User: What surface does this nanobody cover on its target, a copper-binding protein from Pseudomonadaceae?

Target: MSGMNMGDTTKEPAQVQAQTATASGTVKAVDPAKGTVTISHGAVPSLKWPAMTMAFAASQEQLESVEVGEKVTFEFKAEGMNASILNITKAE

Starting nanobody: QLQLQESGPGLVKPSETLSLTCTVSGGPVTVEDTANGWIRQPPGKGLEWIGHITYTGSTYYEPSLENRVTISVDTSKNQFSLKLSSVTAADTAVYYCARKDFMYNVEHRGQGTLVTVSS

In silico complex, binder last:
Amino acid sequence: MSGMNMGDTTKEPAQVQAQTATASGTVKAVDPAKGTVTISHGAVPSLKWPAMTMAFAASQEQLESVEVGEKVTFEFKAEGMNASILNITKAE
Amino acid sequence: QLQLQESGPGLVKPSETLSLTCTVSGGPVTVEDTANGWIRQPPGKGLEWIGHITYTGSTYYEPSLENRVTISVDTSKNQFSLKLSSVTAADTAVYYCARKDFMYNVEHRGQGTLVTVSS
């Protein structure tokens, strides 16, 4: 989606207001090539998200800090239907 | 092969409700860990996310549009819809329906339909 070019357009980018939230869940997959961690997480009431299994963008450092099967608590940034990890730690 | 196709009037009068339907073929309209939604592109501008409805029926809308937007699903027709009330010329855009598969981070998008709000 990002970087769409309708010809040689200098069109104004869409304004997307990011929201941050915290969730907990279990790591289902780590994909370093795609830069994503897939987490089966509980509901996120502040965003009206149900419990679901979802891929989150993450840095390589963050991806290396978690393993499949691990329970985690994480903070993330949501921009519409896209989300990225801000911090992620082993659940206590 | 999953396909999404927008339908609805291409011309809407100011202050009325814009109403579009997305027909889903090649799979069910409701699938676990997915959401169906709408995006639009006003003339000369980038894509704007409008909102989505998750597989559980939960809706999330762009805050600036929240008071005017309703997204719903009709499983009997395998469709989902957009209603945007009280339209103005600023709502003129190409509207796309979309499906997000959150587990695989994959988006499916329709061909788009132009809706013009005529003053």

Advisor: It covers the target's M52–A55 strand, the preceding loop at P50 and A51, and a nearby patch at G80–N82. Both chains are numbered sequentially, with no antibody scheme. All structures and mutation effects here come from computational prediction, not measurement.

User: What does the binder mutation F102→I do in the first round?

Advisor: F102→I is computed to be unfavorable. In CDR3, F102 rests against the target's M52, M54 and M81 and makes a backbone hydrogen bond with A55. Isoleucine yields no reliable pose, perhaps because it cannot span those methionines as a ring does. The starting design remains the current lead.

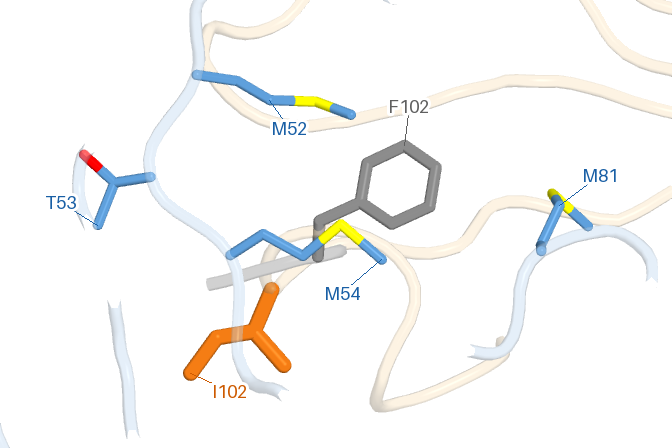
F102→I near target M52, M54 and M81, with the old side chain gray, the new one orange and target residues blue. Each close-up shows one of several predicted models, with close polar atoms joined by dashes; the description keeps to bonds found in a majority of the models.

User: What about D33→E, Y55→N, T56→Q and Y60→G together?

Advisor: They are predicted to destabilize the complex greatly. Binder D33 and Y55 hydrogen-bond to the target backbone at T53 and A51, while T56 touches target P50 and Y60 bonds to target Q19. The variant cannot be placed with confidence, and no single mutation can be blamed.

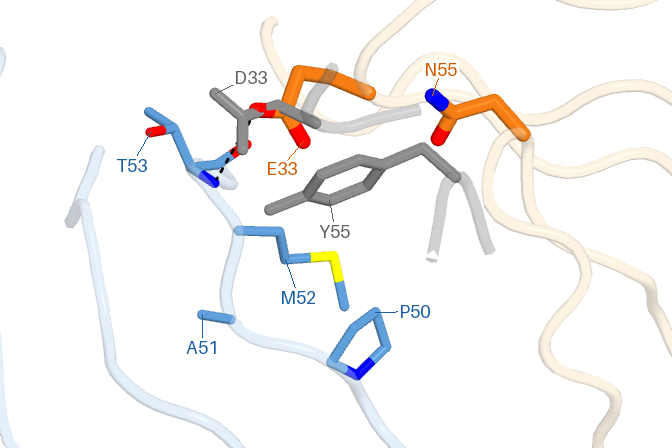
D33→E and Y55→N beside target P50, A51, M52 and T53.

User: And M103→E in CDR3?

Advisor: M103→E is computed to be favorable and joins the current lead. Methionine simply lies against target T53. Glutamate keeps that contact and, in a shifted pose, adds a backbone-to-backbone hydrogen bond with it. The benefit may come from better pairing with the strand, since no salt bridge appears.

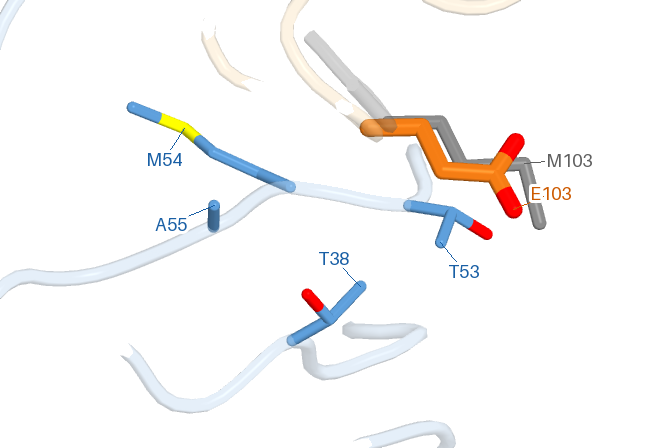
M103→E with target T38, T53, M54 and A55.

User: How does F102→K fare on that background?

Advisor: F102→K is predicted to destabilize the complex severely, and no dependable pose emerges. Lysine would put a charge where the ring meets three target methionines, which is probably costly in such nonpolar surroundings.

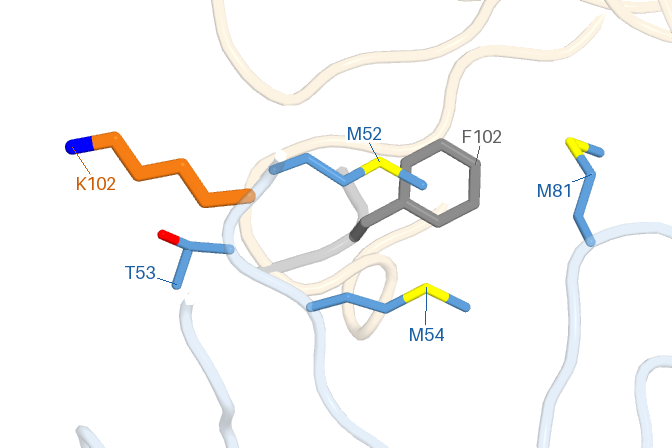
F102→K among target M52, M54 and M81.

User: And F102→P?

Advisor: F102→P is computed to be highly unfavorable, again without a trustworthy pose. Proline removes the aromatic ring, restricts the backbone and lacks an amide hydrogen, so it could disturb both the methionine packing and the pairing with target A55.

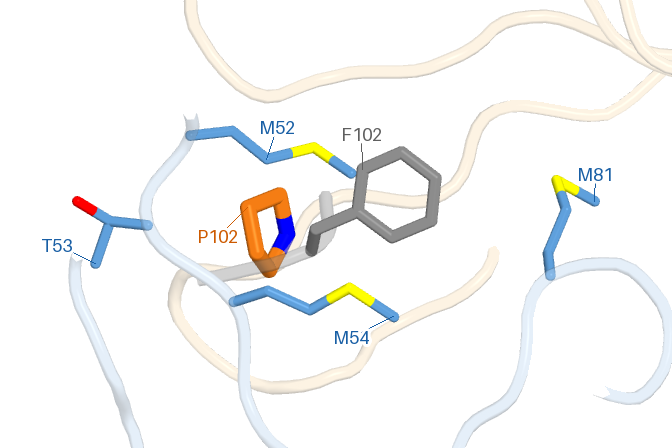
F102→P beside target M52, T53, M54 and M81.

User: What happens with Y60→Q in CDR2?

Advisor: Y60→Q is predicted to stabilize the complex, so the current lead now carries Q60 and E103. Like tyrosine, glutamine hydrogen-bonds to target Q19, but it also bonds to target W49. Elsewhere, binder Y55 settles against target P50. A flexible amide may reach both polar partners more easily than a rigid phenol.

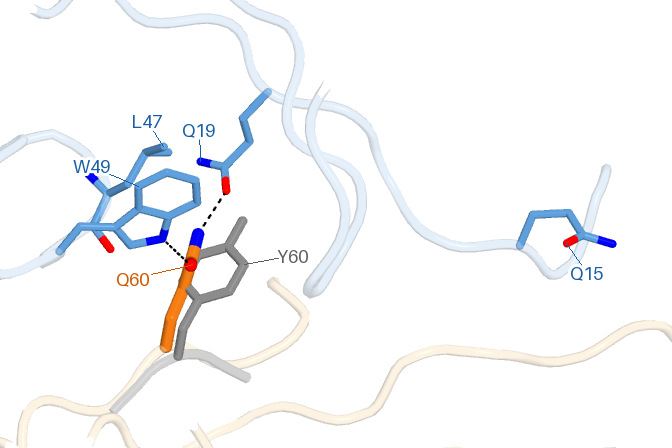
Y60→Q with target Q15, Q19, L47 and W49.

User: What about a round of A35→I, T54→L, K100→V and N105→D?

Advisor: This set is computed to be strongly unfavorable. Binder K100 lies along target M81 and hydrogen-bonds to its backbone and to N82, bonds a valine side chain cannot make. The pose moves, and V100 and D105 meet target M4. L54 keeps the contact with target P50, while I35 has no steady partner.

Binder Y104 gains a bond to target K34, but binder W49, H52 and S58 lose their contacts with target G80, M81 and K48, respectively. Removing the lysine may contribute, though it is not tested alone.

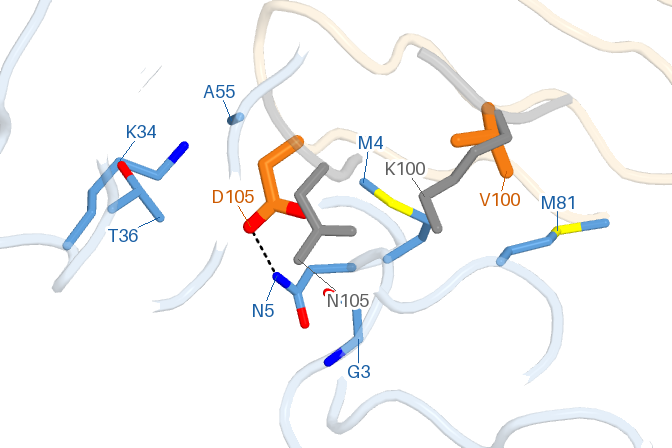
N105→D and K100→V with target M4, K34, T36, A55 and M81.

User: And D33→S, T56→Q, N105→R and E107→D?

Advisor: Together they are predicted to destabilize the complex markedly. In the current lead, D33 contacts target M52 and T53, T56 meets target P50, and N105 and E107 only graze the surface. With no credible pose for the variant, the contacts cannot identify the cause.

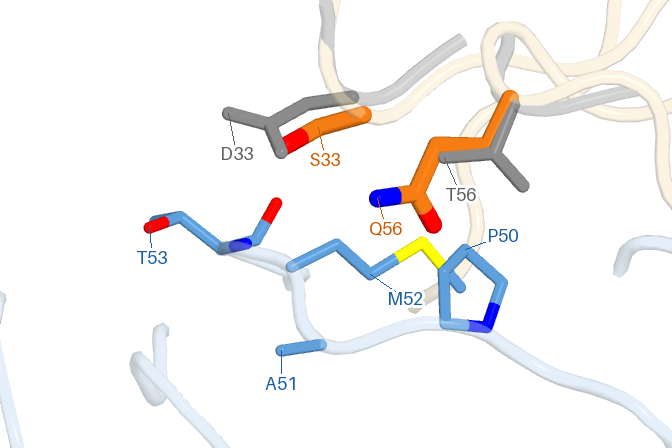
D33→S and T56→Q near target P50, A51, M52 and T53.

User: What does F102→T do?

Advisor: F102→T is computed to be very unfavorable, leaving the binder's placement uncertain. Small, polar threonine probably covers too little of the target methionines that phenylalanine touches.

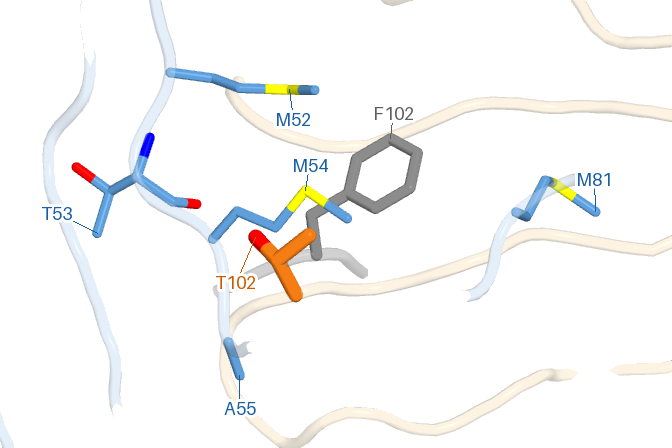
F102→T with target M52, M54, A55 and M81.

User: How about D33→N, Y55→R, E103→A and E107→Q?

Advisor: The combination is predicted to destabilize the complex greatly. Binder D33 and E103 both bond to the backbone of target T53, and Y55 to that of A51, whereas E107 merely brushes target M81. Changing several partners of one stretch may unsettle it, but there is no reliable pose to confirm this.

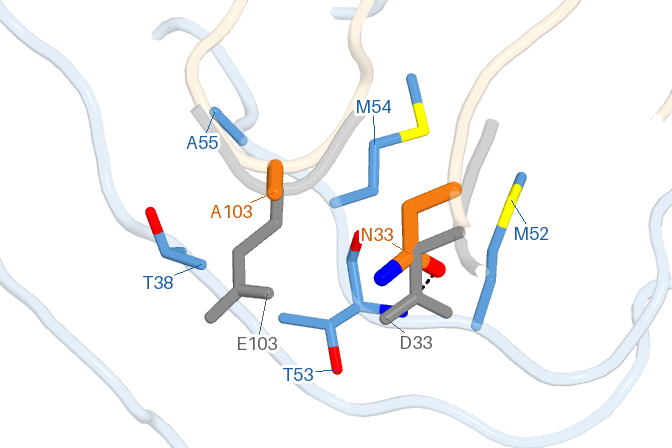
E103→A and D33→N around target M52, T53 and M54.

User: And D33→Q alone?

Advisor: D33→Q is computed to be strongly unfavorable. Glutamine preserves this CDR1 position's packing against target M52 and T53, as well as its bond to the T53 backbone. However, binder Y55 leaves target P50, and binder E103 loses its backbone bond with T53. The longer side chain may keep its own contacts by displacing its neighbors.

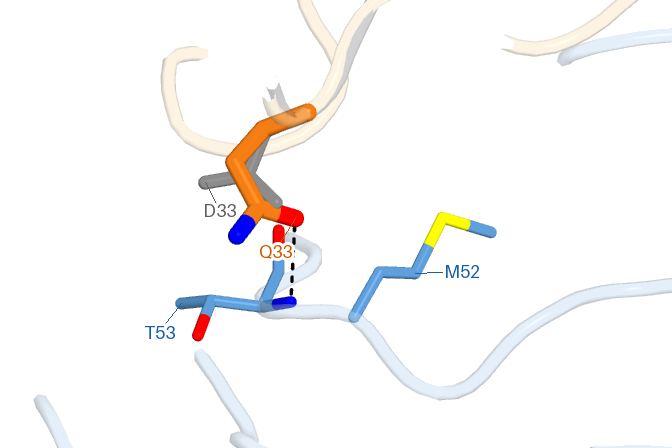
D33→Q next to target M52 and T53.

User: What comes of T54→Y, T56→Y, Q60→V and F102→R?

Advisor: These mutations are predicted to destabilize the complex severely, and no convincing pose results. Both threonines sit against target P50, where tyrosines might crowd. Valine cannot reproduce glutamine's bonds to target Q19 and W49, and arginine brings charge to the methionine patch. Any of these could contribute.

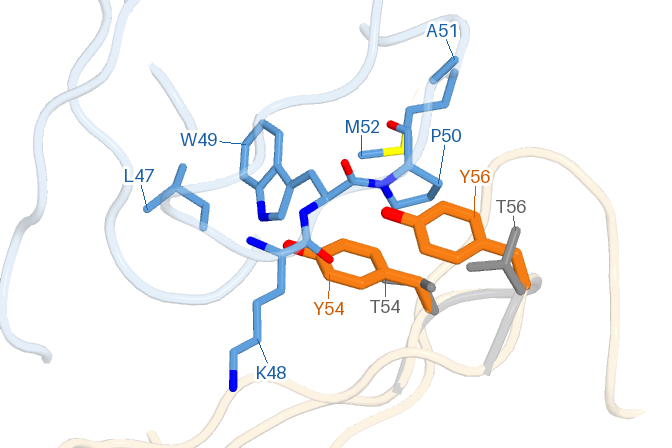
T56→Y and T54→Y near target K48, W49, P50 and A51.

User: What about S58→W in CDR2?

Advisor: S58→W is computed to be unfavorable. Serine hydrogen-bonds to the backbone of target K48, whereas tryptophan spreads over target K48, W49 and P50. The binder shifts, its Q60 loses both hydrogen bonds, and its own W49 leaves target G80. The added packing apparently fails to repay those losses.

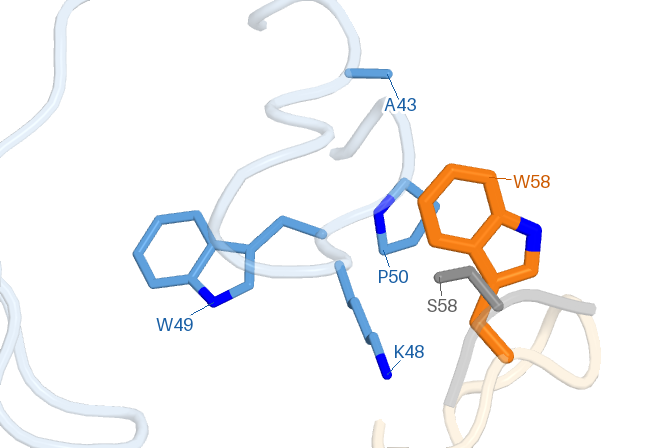
S58→W beside target K48, W49 and P50.

User: And T56→L, F102→L, E103→T and N105→S?

Advisor: That group is computed to be unfavorable by a wide margin. Both leucines retain their positions' contacts, T103 bonds to the backbone of target T53, and S105 skims target A55. In an altered pose, binder L47 and W49 pick up target A14 and P13, but binder W49, Y55 and Q60 part from target G80, P50 and W49, respectively. The cost may lie in this rearrangement. The current lead still carries only M103→E and Y60→Q.

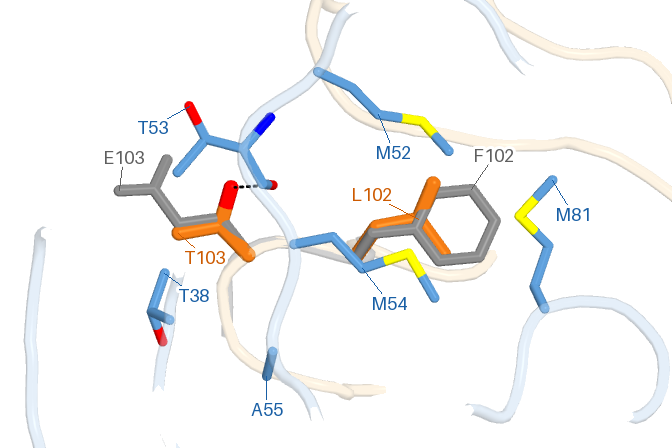
F102→L and E103→T with target M52, T53, M54, A55 and M81.

User: What do D33→S, H52→Y, S58→Q and F102→W do?

Advisor: They are predicted to stabilize the complex, and all four enter the current lead. W102 keeps the packing with target M52 and M54 and the backbone bond with A55. It also reaches target W49 and trades packing against M81 for a bond to its backbone. Y52 retains histidine's contact with target M81, adds G80 and bonds to target W49.

S33 still touches target M52 and bonds to the T53 backbone, while Q58 leans on target K48 in place of serine's hydrogen bond. Binder Q60 switches from its earlier partners to the backbone of target L47, and binder K100 loses its bond to M81. Larger aromatics that also donate hydrogen bonds plausibly suit this patch, but no mutation can be credited alone.

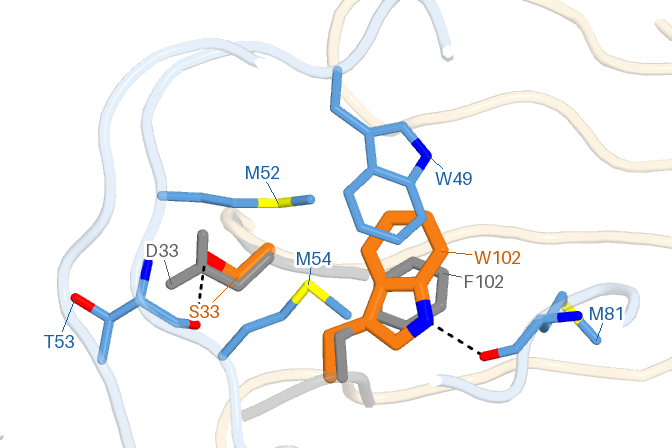
F102→W and D33→S among target W49, M52, T53, M54 and M81.

User: What if Q60→Y restores the original tyrosine?

Advisor: Q60→Y is computed to be highly unfavorable. Tyrosine exchanges the bond to target L47 for packing against target K48 and a bond to its backbone. As the pose moves, binder W49 meets target M81 and binder E103 pairs with the T53 backbone, but binder Y52 and W102 both lose target W49. Those losses may outweigh the gains.

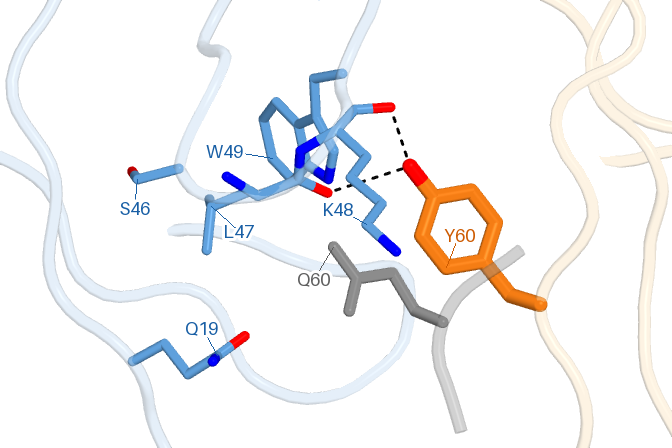
Q60→Y near target Q19, L47, K48 and W49.

User: Which design ranks best overall?

Advisor: It is the one carrying D33→S, H52→Y, S58→Q, Y60→Q, F102→W and M103→E. This set is computed to be strongly favorable relative to the start, with a confidently modelled interface.

Its sequence: QLQLQESGPGLVKPSETLSLTCTVSGGPVTVESTANGWIRQPPGKGLEWIGYITYTGQTQYEPSLENRVTISVDTSKNQFSLKLSSVTAADTAVYYCARKDWEYNVEHRGQGTLVTVSS

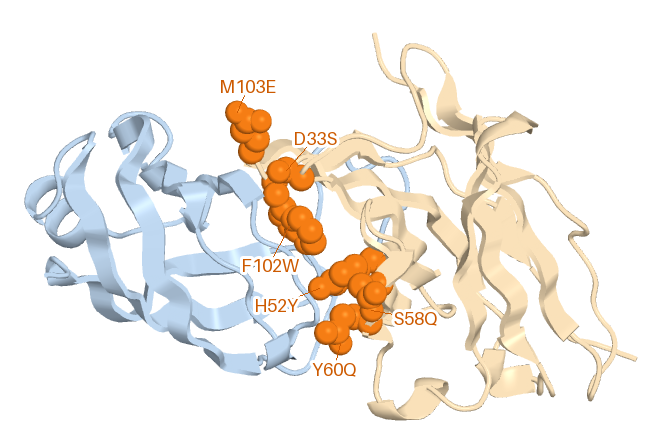
The whole final complex, with the target pale blue, the binder pale orange and side chains that differ from the start as orange spheres.

User: So what does this target want from a binder?

Advisor: The predictions favor a large aromatic at binder position 102, lying over target M52 and M54 while its backbone pairs with A55. In the best design, W102 and Y52 both engage target W49 and M81. Glutamate is preferred to methionine at 103, beside target T53, and glutamine to tyrosine at 60 in both backgrounds examined.

A short polar residue at 33 appears to suit the target's T53 backbone, although serine occurs in both a favorable and an unfavorable combination. Binder Y55 and T56 cover target P50, K100 holds M81 and N82, and framework residues L47, W49 and R109 meet the target's K11–V16 stretch, though none of these is tested alone.

The predictions argue against isoleucine, lysine, proline or threonine at 102, glutamine at 33 and tryptophan at 58. More broadly, they favor side chains that fit without costing their neighbors their hold on the target's W49–A55 segment.